# A nanobody against the helical face of an antibiotic biosynthesis monooxygenase

The residue that catches the eye in this site is an arginine at the edge of a hydrophobic patch, offering both a positive charge and a long stalk to lean against. It belongs to an antibiotic biosynthesis monooxygenase from Alphaproteobacteria, and the binder is a nanobody (VHH).

Target: MFTRTALFEGKILEGQEDAFFSAVEERLLPIWQRLPRAQNVRLYRPVRRDADAPEIFLVLEIDYPSIEAIEEAMASPERELAKSAHEAIMSMYEGRHYHLVSRRLADARPSD

Starting nanobody: EVQLVESGGGLVQAGGSLRLSCVASGIITRLNLVAWYRQPPGNERDWVATILGDWTMYADSVKGRFTVSRDNAKNTLYLQMNSLEPEDTATYYCWDLDRNIWGQGTLVTVSS

Folding the sequences together gives this model.
């Protein structure tokens, strides 16, 4: 099990936070849910960070069964559409986004 | 079984207009996340336009000339193409992303 994580670093423009998150949830999430081989899609709006941590304002996580599945998704017409939809909302924030791909080491439940 | 059928293609002179239709047949359902793509002769499929709910997106090459719309009562997606150029010559396809179904395509030929 692998997760491709997108981290959006920077700042949503003043007065555009509600519009930005509405656009992400209404316009990007439906496309991200259609990526081939995707098994789960999670969105996070960070609400707190350590003083010297990067200023992340959106986190997207998509689970895949393998690296090969990620490569298939990245080459797909669905991914092309997701890129275009993201470009349409880039005017609402300043900054950059980047990815990391992680192997799941554990998925454990808390003990009693 | 759901099928998509494009129509409205044909031969048109540069500067002219065409309106393409994409009709969903079979089980009557709502078209929500759908796109137009085109394949120029001897080339790869290129994205043209997308509609998701009330939101629309366009490729830079067609902005201001093409308009996508939807009539959910008729399960039909439209592409109005104005100010056509020879570079718009292609087979045009509609794609229902929710069902991952492509139509068979309709040929548009724009002559100088």
């Amino acid at each position: 099990m692998f997760t491709r994580t997108a981290l959006f670093e920077g700042k949503i423009l003043e007065g555009q936070e509600d519009a930005f998150f509405s656009a992400v949830e209404e316009r990007l999430l439906p496309i991200w849910q259609r990526l081939p081989r995707a098994q789960n899609v999670r969105l996070y709006r960070p609400v707190r960070r350590d003083a010297d941590a990067p200023e992340i304002f959106l986190v997207l996580e998509i689970d895949y069964p393998s690296i090969e599945a990620i490569e298939e998704a990245m080459a797909s017409p669905e991914r092309e559409l997701a890129k275009s939809a993201h470009e349409a909302i880039m005017s609402m924030y300043e900054g950059r986004h980047y990815h990391l791909v992680s192997r799941r080491l554990a998925d454990a439940r808390p003990s009693d | 079984e759901v099928q998509l059928v494009e129509s409205g293609g044909g031969l048109v002179q540069a500067g002219g207009s065409l309106r393409l239709s994409c009709v969903a047949s079979g089980i009557i359902t709502r078209l929500n996340l759908v796109a137009w793509y085109r394949q120029p002769p001897g080339n790869e499929r290129d994205w043209v336009a997308t509609i998701l709910g009330d939101w629309t997106m366009y490729a830079d090459s067609v902005k201001g000339r093409f308009t996508v719309s939807r009539d959910n009562a008729k399960n039909t997606l439209y592409l109005q193409m104005n100010s056509l150029e020879p570079e718009d010559t292609a087979t045009y396809y509609c794609w229902d992303l929710d069902r991952n179904i492509w139509g068979q395509g309709t040929l548009v030929t724009v002559s100088s």

Nothing here comes from an assay: the structures are predicted, and a computed assessment of each interface decides the outcome. Numbering is sequential along each chain, with no antibody scheme.

That arginine is the target's Arg34. It shares one helical stretch with Arg27, Pro30 and Ile31, while a second runs from Pro77 to Ile89. All substitutions are in the nanobody, and each step is compared with the incumbent, the best design so far.

## CDR3 and its neighbours around Arg34

Step 1 is L97S+D98N. In CDR3, Leu97 rests against target Leu81 and Asp98 forms a salt bridge with Arg34. Predicted affinity falls sharply, and the starting design stays. The variant cannot be placed reliably, perhaps because it sheds a hydrophobic contact and a charge pair at once.

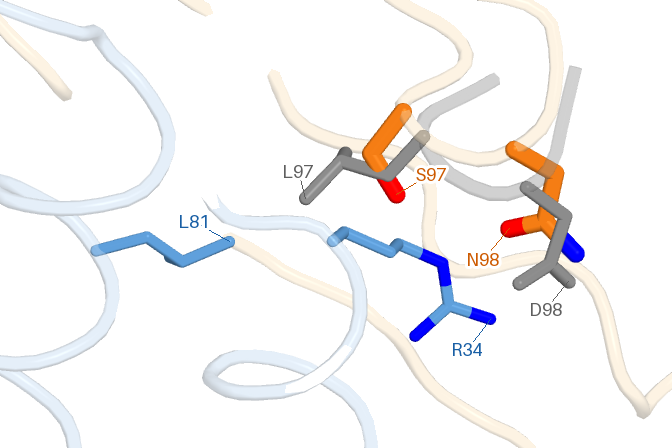
L97S+D98N by target Arg34 and Leu81, with old side chains gray, new ones orange and target residues blue. Dashes in these pictures mark polar contacts in a single prediction; the text follows the consensus of the predictions, so the two can differ.

Step 2, L33Y+D98G, replaces the CDR1 leucine touching target Ile31 and the same bridging aspartate. Against the incumbent, the variant is predicted to bind far more weakly and is dropped. No dependable pose emerges. A hydroxyl near a greasy patch or a floppier CDR3 could be responsible.

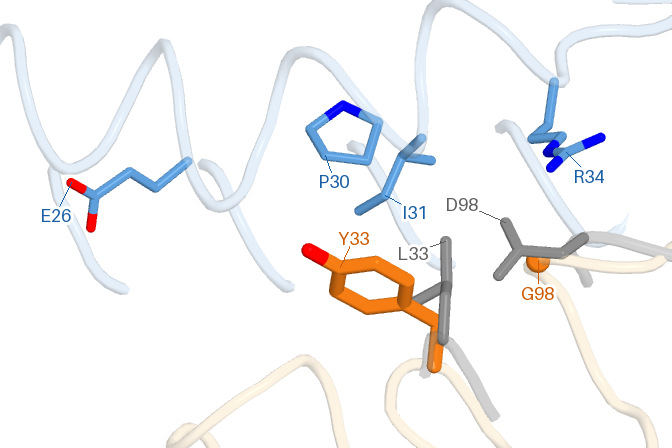
L33Y+D98G with target Glu26, Pro30, Ile31 and Arg34.

Step 3 is M57L+L97M. Met57 in CDR2 lies against target Ser84 and Ala85, and Leu97 against Leu81. The model indicates improved binding, so this becomes the incumbent. Leu57 keeps Ala85, while Met97 touches both Leu81 and Arg34 and hydrogen-bonds to the arginine through its backbone.

The pose shifts too. The nanobody's Asp54 gains a salt bridge with target Arg27, and framework Tyr37 trades a hydrogen bond to the Pro77 backbone for one to Glu78. Flexible methionine may suit the gap between the helices, but the gain belongs to the pair.

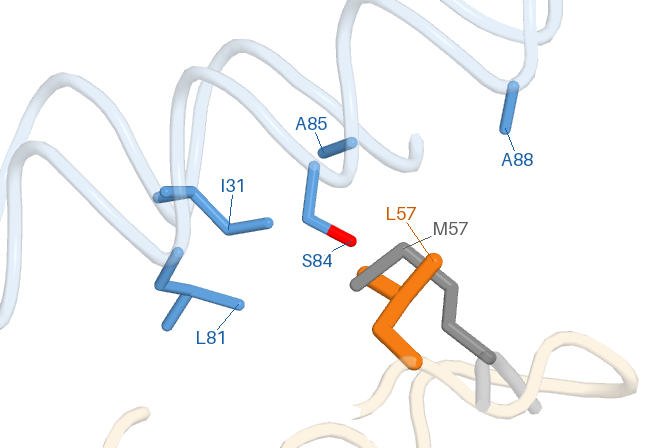
M57L among target Ile31, Leu81, Ser84, Ala85 and Ala88.

Step 4 is Y58W+D98S. Tyr58 only grazes target Ser84, and Asp98 now meets Arg34 through a backbone hydrogen bond. I read the prediction as a large loss, so neither substitution is kept. The complex is too uncertain to interpret, and the old contacts offer little explanation.

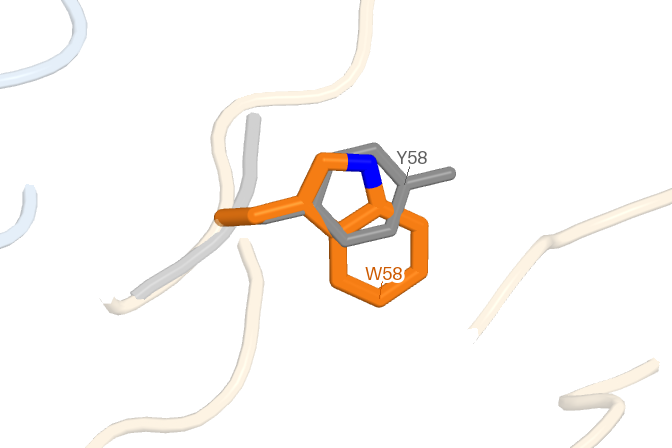
Y58W overlaid on the earlier pose, with no target residue near enough to draw.

Step 5, L52D+M97W, changes two hydrophobic contacts. Leu52 lies against target Arg27 and Ile31, with a backbone hydrogen bond to Arg27, and Met97 spans Arg34 and Leu81. Computed affinity drops steeply, and the incumbent holds. With no trustworthy pose, I can only suspect that a carboxylate is costly to bury beside Ile31, or that the indole is too bulky.

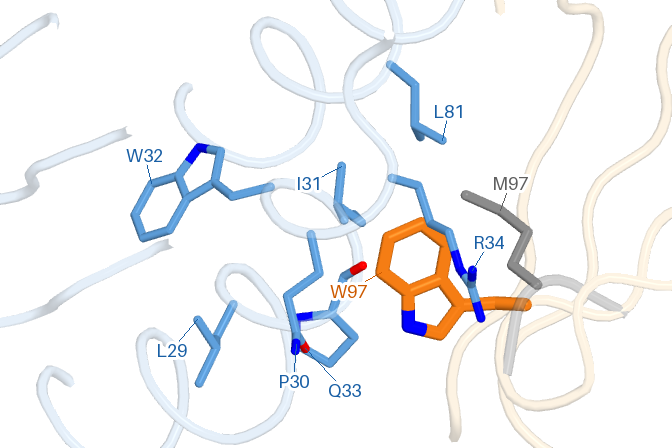
M97W overlaid on the earlier pose, near target Pro30, Ile31, Arg34 and Leu81.

## CDR2 and CDR3 along the two helices

Step 6 is L57F+A59L. Leu57 contacts target Ala85, and Ala59 just brushes Glu80. This variant is expected to bind more weakly than the incumbent and is set aside. Phe57 reaches Ile31, Leu81, Ser84 and Ala85, while Leu59 finds no stable partner. However, the Asp54 bridge to Arg27 disappears, and the nanobody's Asp60 sits near target Glu87. Poorer electrostatics may outweigh the extra packing.

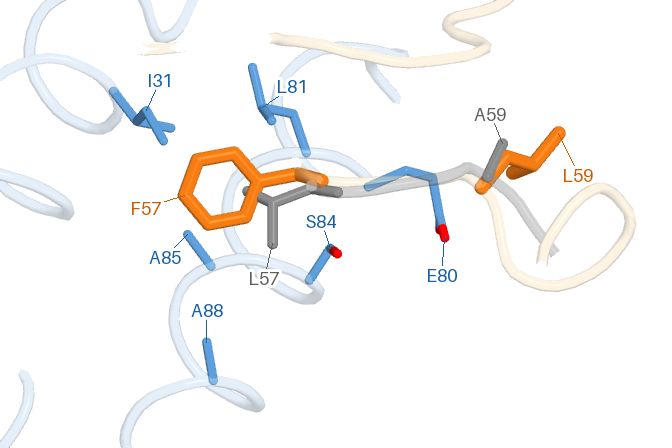
L57F+A59L with target Ile31, Glu80, Leu81, Ser84, Ala85 and Ala88.

Step 7, D54A+R99L, replaces the aspartate paired with target Arg27 and an arginine that skims Arg34. The model reports severely impaired binding, so the incumbent stays. Ala54 hardly reaches Arg27, Leu99 has no lasting contact, and Met97 lets go of Leu81. The missing salt bridge is the likeliest cause, though it is not tested alone.

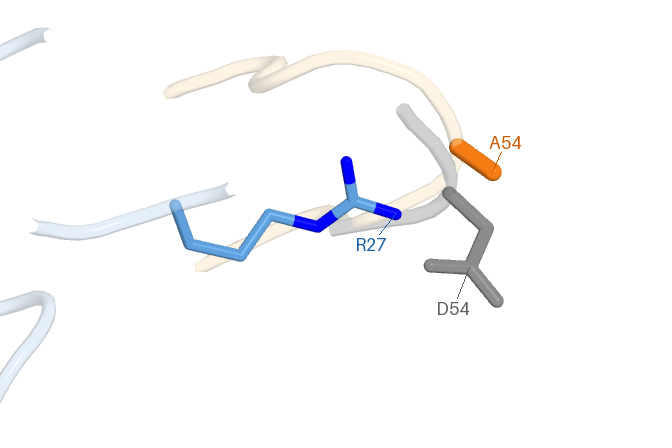
D54A beside target Arg27.

Step 8, L57P+A59P, returns to the residues facing target Ala85 and Glu80. To my eye, the computed result is a major loss, and the pair is discarded. Neither proline holds a contact, and the shifted pose loses the Asp54 bridge and Tyr37's bond to Glu78. Proline lacks a backbone NH and restricts the chain, so two could distort the strand leaving CDR2.

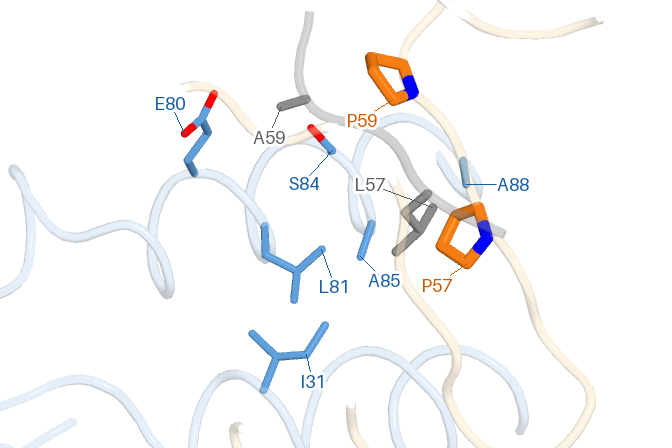
L57P+A59P with target Ile31, Glu80, Leu81, Ser84, Ala85 and Ala88.

Step 9 is D98S+R99E. Asp98 has its backbone bond to target Arg34, and Arg99 is at the fringe of that residue. Predicted affinity improves, and both substitutions carry forward. Ser98 and Glu99 touch Arg34 only lightly, and Met97 loses packing while Leu57 picks up Ser84, so the contacts don't explain the gain. Replacing a positive charge near Arg34 with a negative one may help. Since serine is tolerated here, Y58W looks the stronger suspect in step 4.

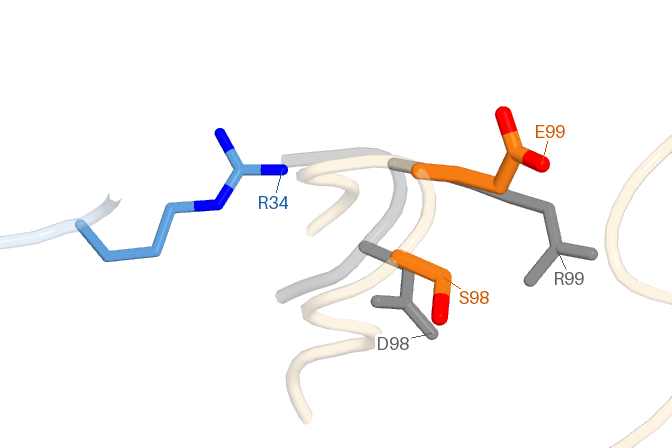
D98S+R99E beside target Arg34.

Step 10 is T50N+D54Y. Thr50 sits against target Leu81, and Asp54 pairs with Arg27. Beside the new incumbent, this variant is modelled as much weaker and is not kept. Its placement is unresolved. Asparagine is a more polar neighbour for leucine, and tyrosine cannot supply the lost charge.

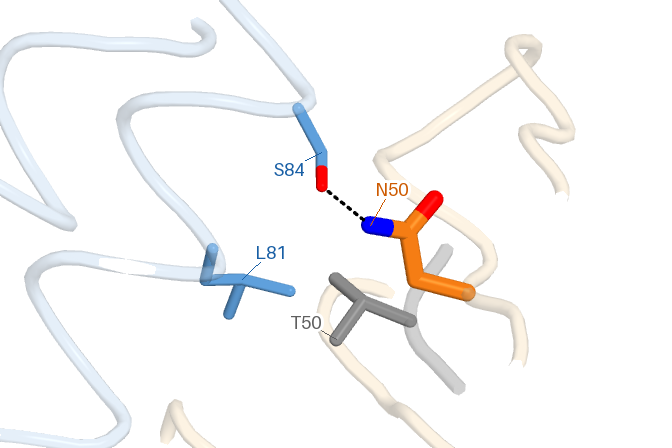
T50N near target Leu81 and Ser84.

Step 11, D54T+N100D, alters the same aspartate and the asparagine leaning on target Arg34. The model gives heavily impaired binding, leaving the incumbent in place. There is no reliable geometry to inspect, but an added acid near Arg34 evidently does not rescue the variant. Every replacement of Asp54 so far removes its charge, which may be the common problem.

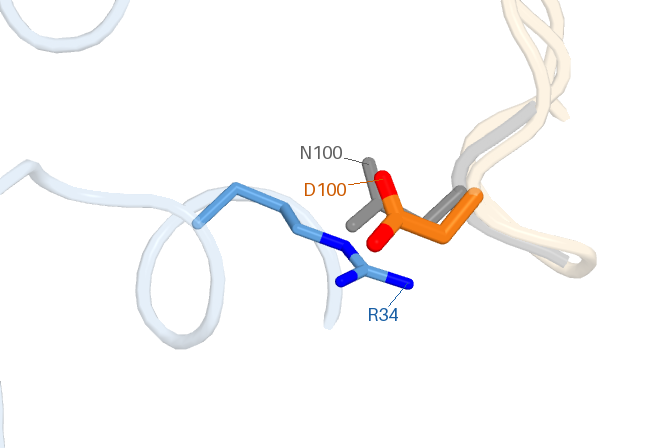
N100D overlaid on the earlier pose, beside target Arg34.

## The Pro30 and Ile31 patch and its surroundings

Step 12 is L33F+L52I. Leu33 now touches target Pro30, while Leu52 covers Arg27 and Ile31. As I see it, the prediction is a gain, and this design takes over as incumbent. Phe33 spans Pro30, Ile31 and Arg34. Ile52 adds Pro30 and makes a backbone hydrogen bond to Arg27. Elsewhere, Trp55 regains target Ala85 and Leu57 reaches Leu81. Together, the ring and the branched side chain seem to cover the patch more fully.

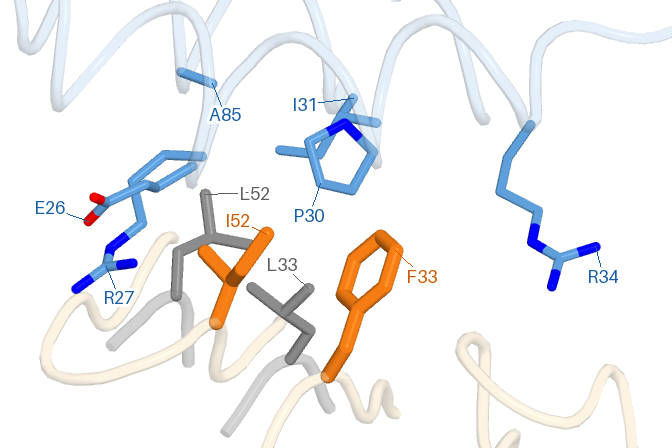
L33F+L52I with target Glu26, Arg27, Pro30, Ile31, Arg34 and Ala85.

Step 13 is S98E+N100Y. In the incumbent, Ser98 bonds to target Arg34 through its backbone and Asn100 lies against it. Modelled affinity is far lower, so neither is retained. Glu98 makes only glancing contact with Arg34, Tyr100 meets Glu78 instead, and Phe33 loses the arginine too. The larger side chains may disturb the close fit around it, despite the complementary charge.

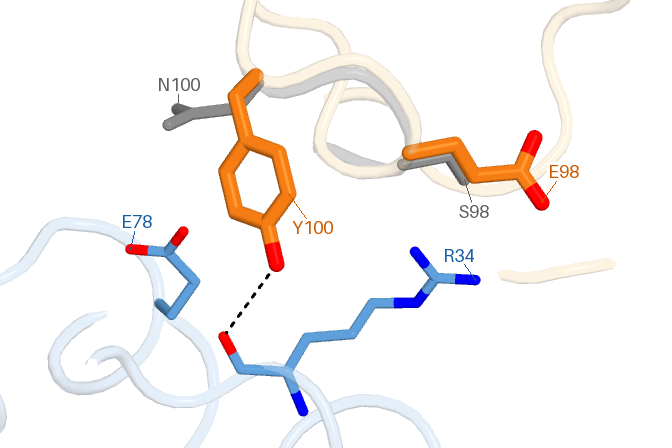
S98E+N100Y near target Arg34 and Glu78, with the old binder overlaid on the new pose.

Step 14 is G53A+W55H. Gly53 scarcely meets target Arg27, whereas Trp55 contacts Ala23, Arg27, Ala85, Ala88 and Ile89. Relative to the incumbent, predicted binding is much weaker, and the variant is dropped. It has no convincing pose. Histidine is probably too small and polar to bridge both helices, and alanine could strain the CDR2 turn.

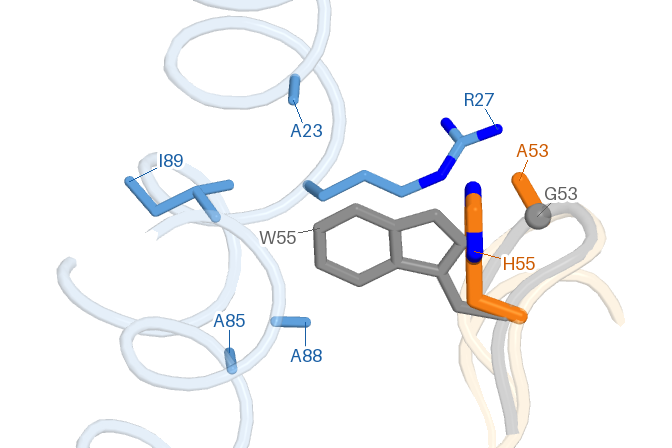
W55H+G53A overlaid on the earlier pose, with target Ala23, Arg27, Ala85, Ala88 and Ile89.

Step 15, I52V+Y58F, trims the isoleucine over target Arg27, Pro30 and Ile31, and the tyrosine at the edge of Ser84. The model points to badly impaired binding, so the incumbent stands. The binding mode becomes uncertain, a surprise for losing just a methyl and a hydroxyl. Valine may underfill the patch, or Tyr58 may have a structural role that its contacts don't reveal.

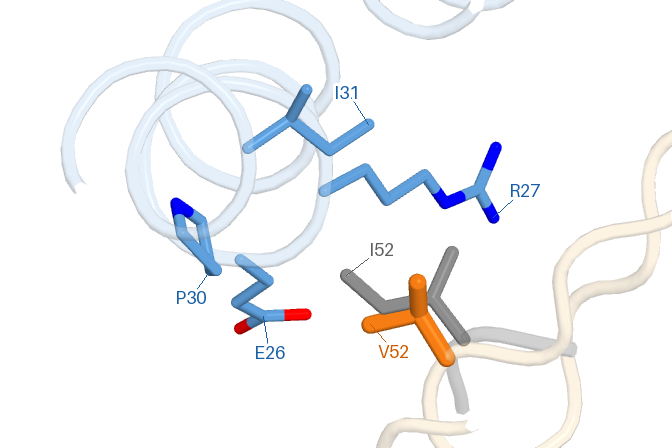
I52V with target Glu26, Arg27, Pro30 and Ile31.

Step 16 is F33Y+T50I. Phe33 covers target Pro30, Ile31 and Arg34, and Thr50 touches Leu81. My take is a large predicted loss, and the pair goes no further. Ile50 keeps Leu81, but Tyr33 loses Ile31, and the pose moves so that Tyr37 bonds to the Pro77 backbone instead of Glu78. An unwelcome hydroxyl would also fit step 2, although neither step isolates it.

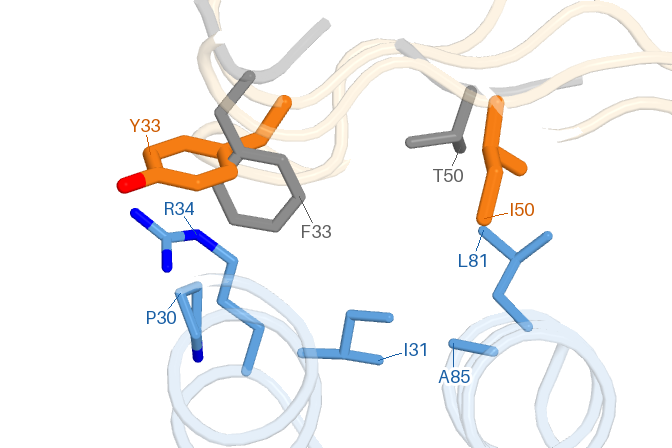
F33Y+T50I with target Pro30, Ile31, Arg34, Leu81 and Ala85.

Step 17, I52L+W55F, changes the isoleucine on the Pro30 patch and the tryptophan reaching from target Ala23 to Ile89. The variant should bind far less tightly than the incumbent, by prediction, and is rejected. No pose is credible. Leucine served at 52 in earlier incumbents, so I suspect mainly the smaller ring at 55.

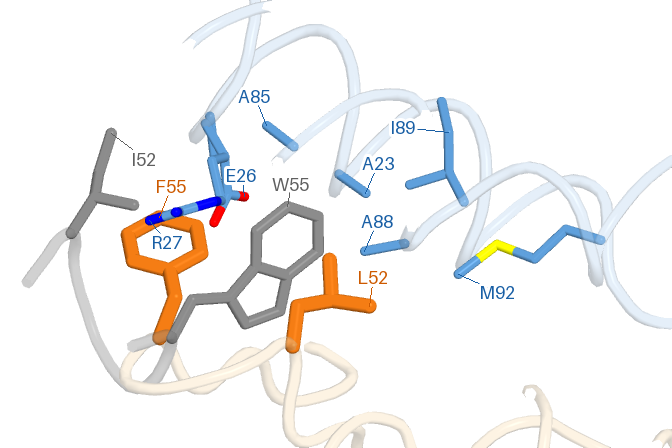
I52L+W55F with target Ala23, Glu26, Arg27, Ala85, Ala88, Ile89 and Met92.

Step 18 is I52K+L57V. Ile52 lies over target Arg27, Pro30 and Ile31, and Leu57 over Leu81 and Ala85. Computed binding is greatly impaired, and the incumbent remains. The model cannot settle on a placement. Lysine would bring positive charge beside Arg27, and valine may be too short for the second helix.

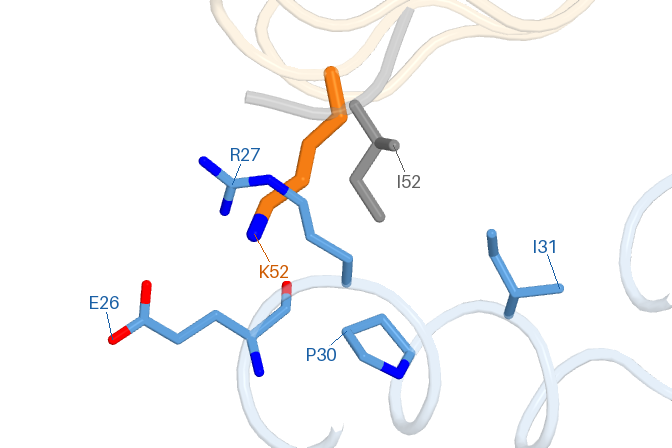
I52K overlaid on the earlier pose, with target Glu26, Arg27, Pro30 and Ile31.

## The whole interface

The best design comes from step 12 and carries L33F+L52I+M57L+L97M+D98S+R99E. It is predicted to bind far better than the start, with a confidently modelled interface.

Final nanobody: EVQLVESGGGLVQAGGSLRLSCVASGIITRLNFVAWYRQPPGNERDWVATIIGDWTLYADSVKGRFTVSRDNAKNTLYLQMNSLEPEDTATYYCWDMSENIWGQGTLVTVSS

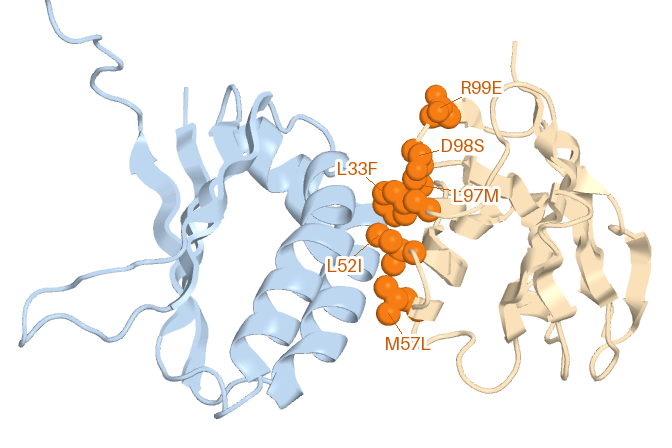
The final complex, with the target pale blue, the nanobody pale orange and side chains that differ from the start as orange spheres.

Substitutions came in pairs, so individual preferences are inferences. The predictions favor a hydrophobic centre, with the nanobody's Phe33 and Ile52 over target Pro30 and Ile31, Leu57 against Leu81 and Ala85, and the large ring of Trp55 spanning both helices. Thr50 and framework Trp47 also meet target Leu81, and Tyr37 hydrogen-bonds to Glu78.

The target's two arginines appear to want different things. Arg27 favors an acidic partner, Asp54. Arg34 is held by packing from Phe33, Trp95, Met97 and Asn100 and by backbone hydrogen bonds from Met97 and Ser98, with Glu99 nearby.

The same predictions argue against charge at nanobody position 52, tyrosine at 33, smaller rings at 55, a neutral residue at 54, prolines at 57 and 59, and extra bulk at 97, 98 and 100. They also suggest leaving Tyr58 alone, however little of the target it touches.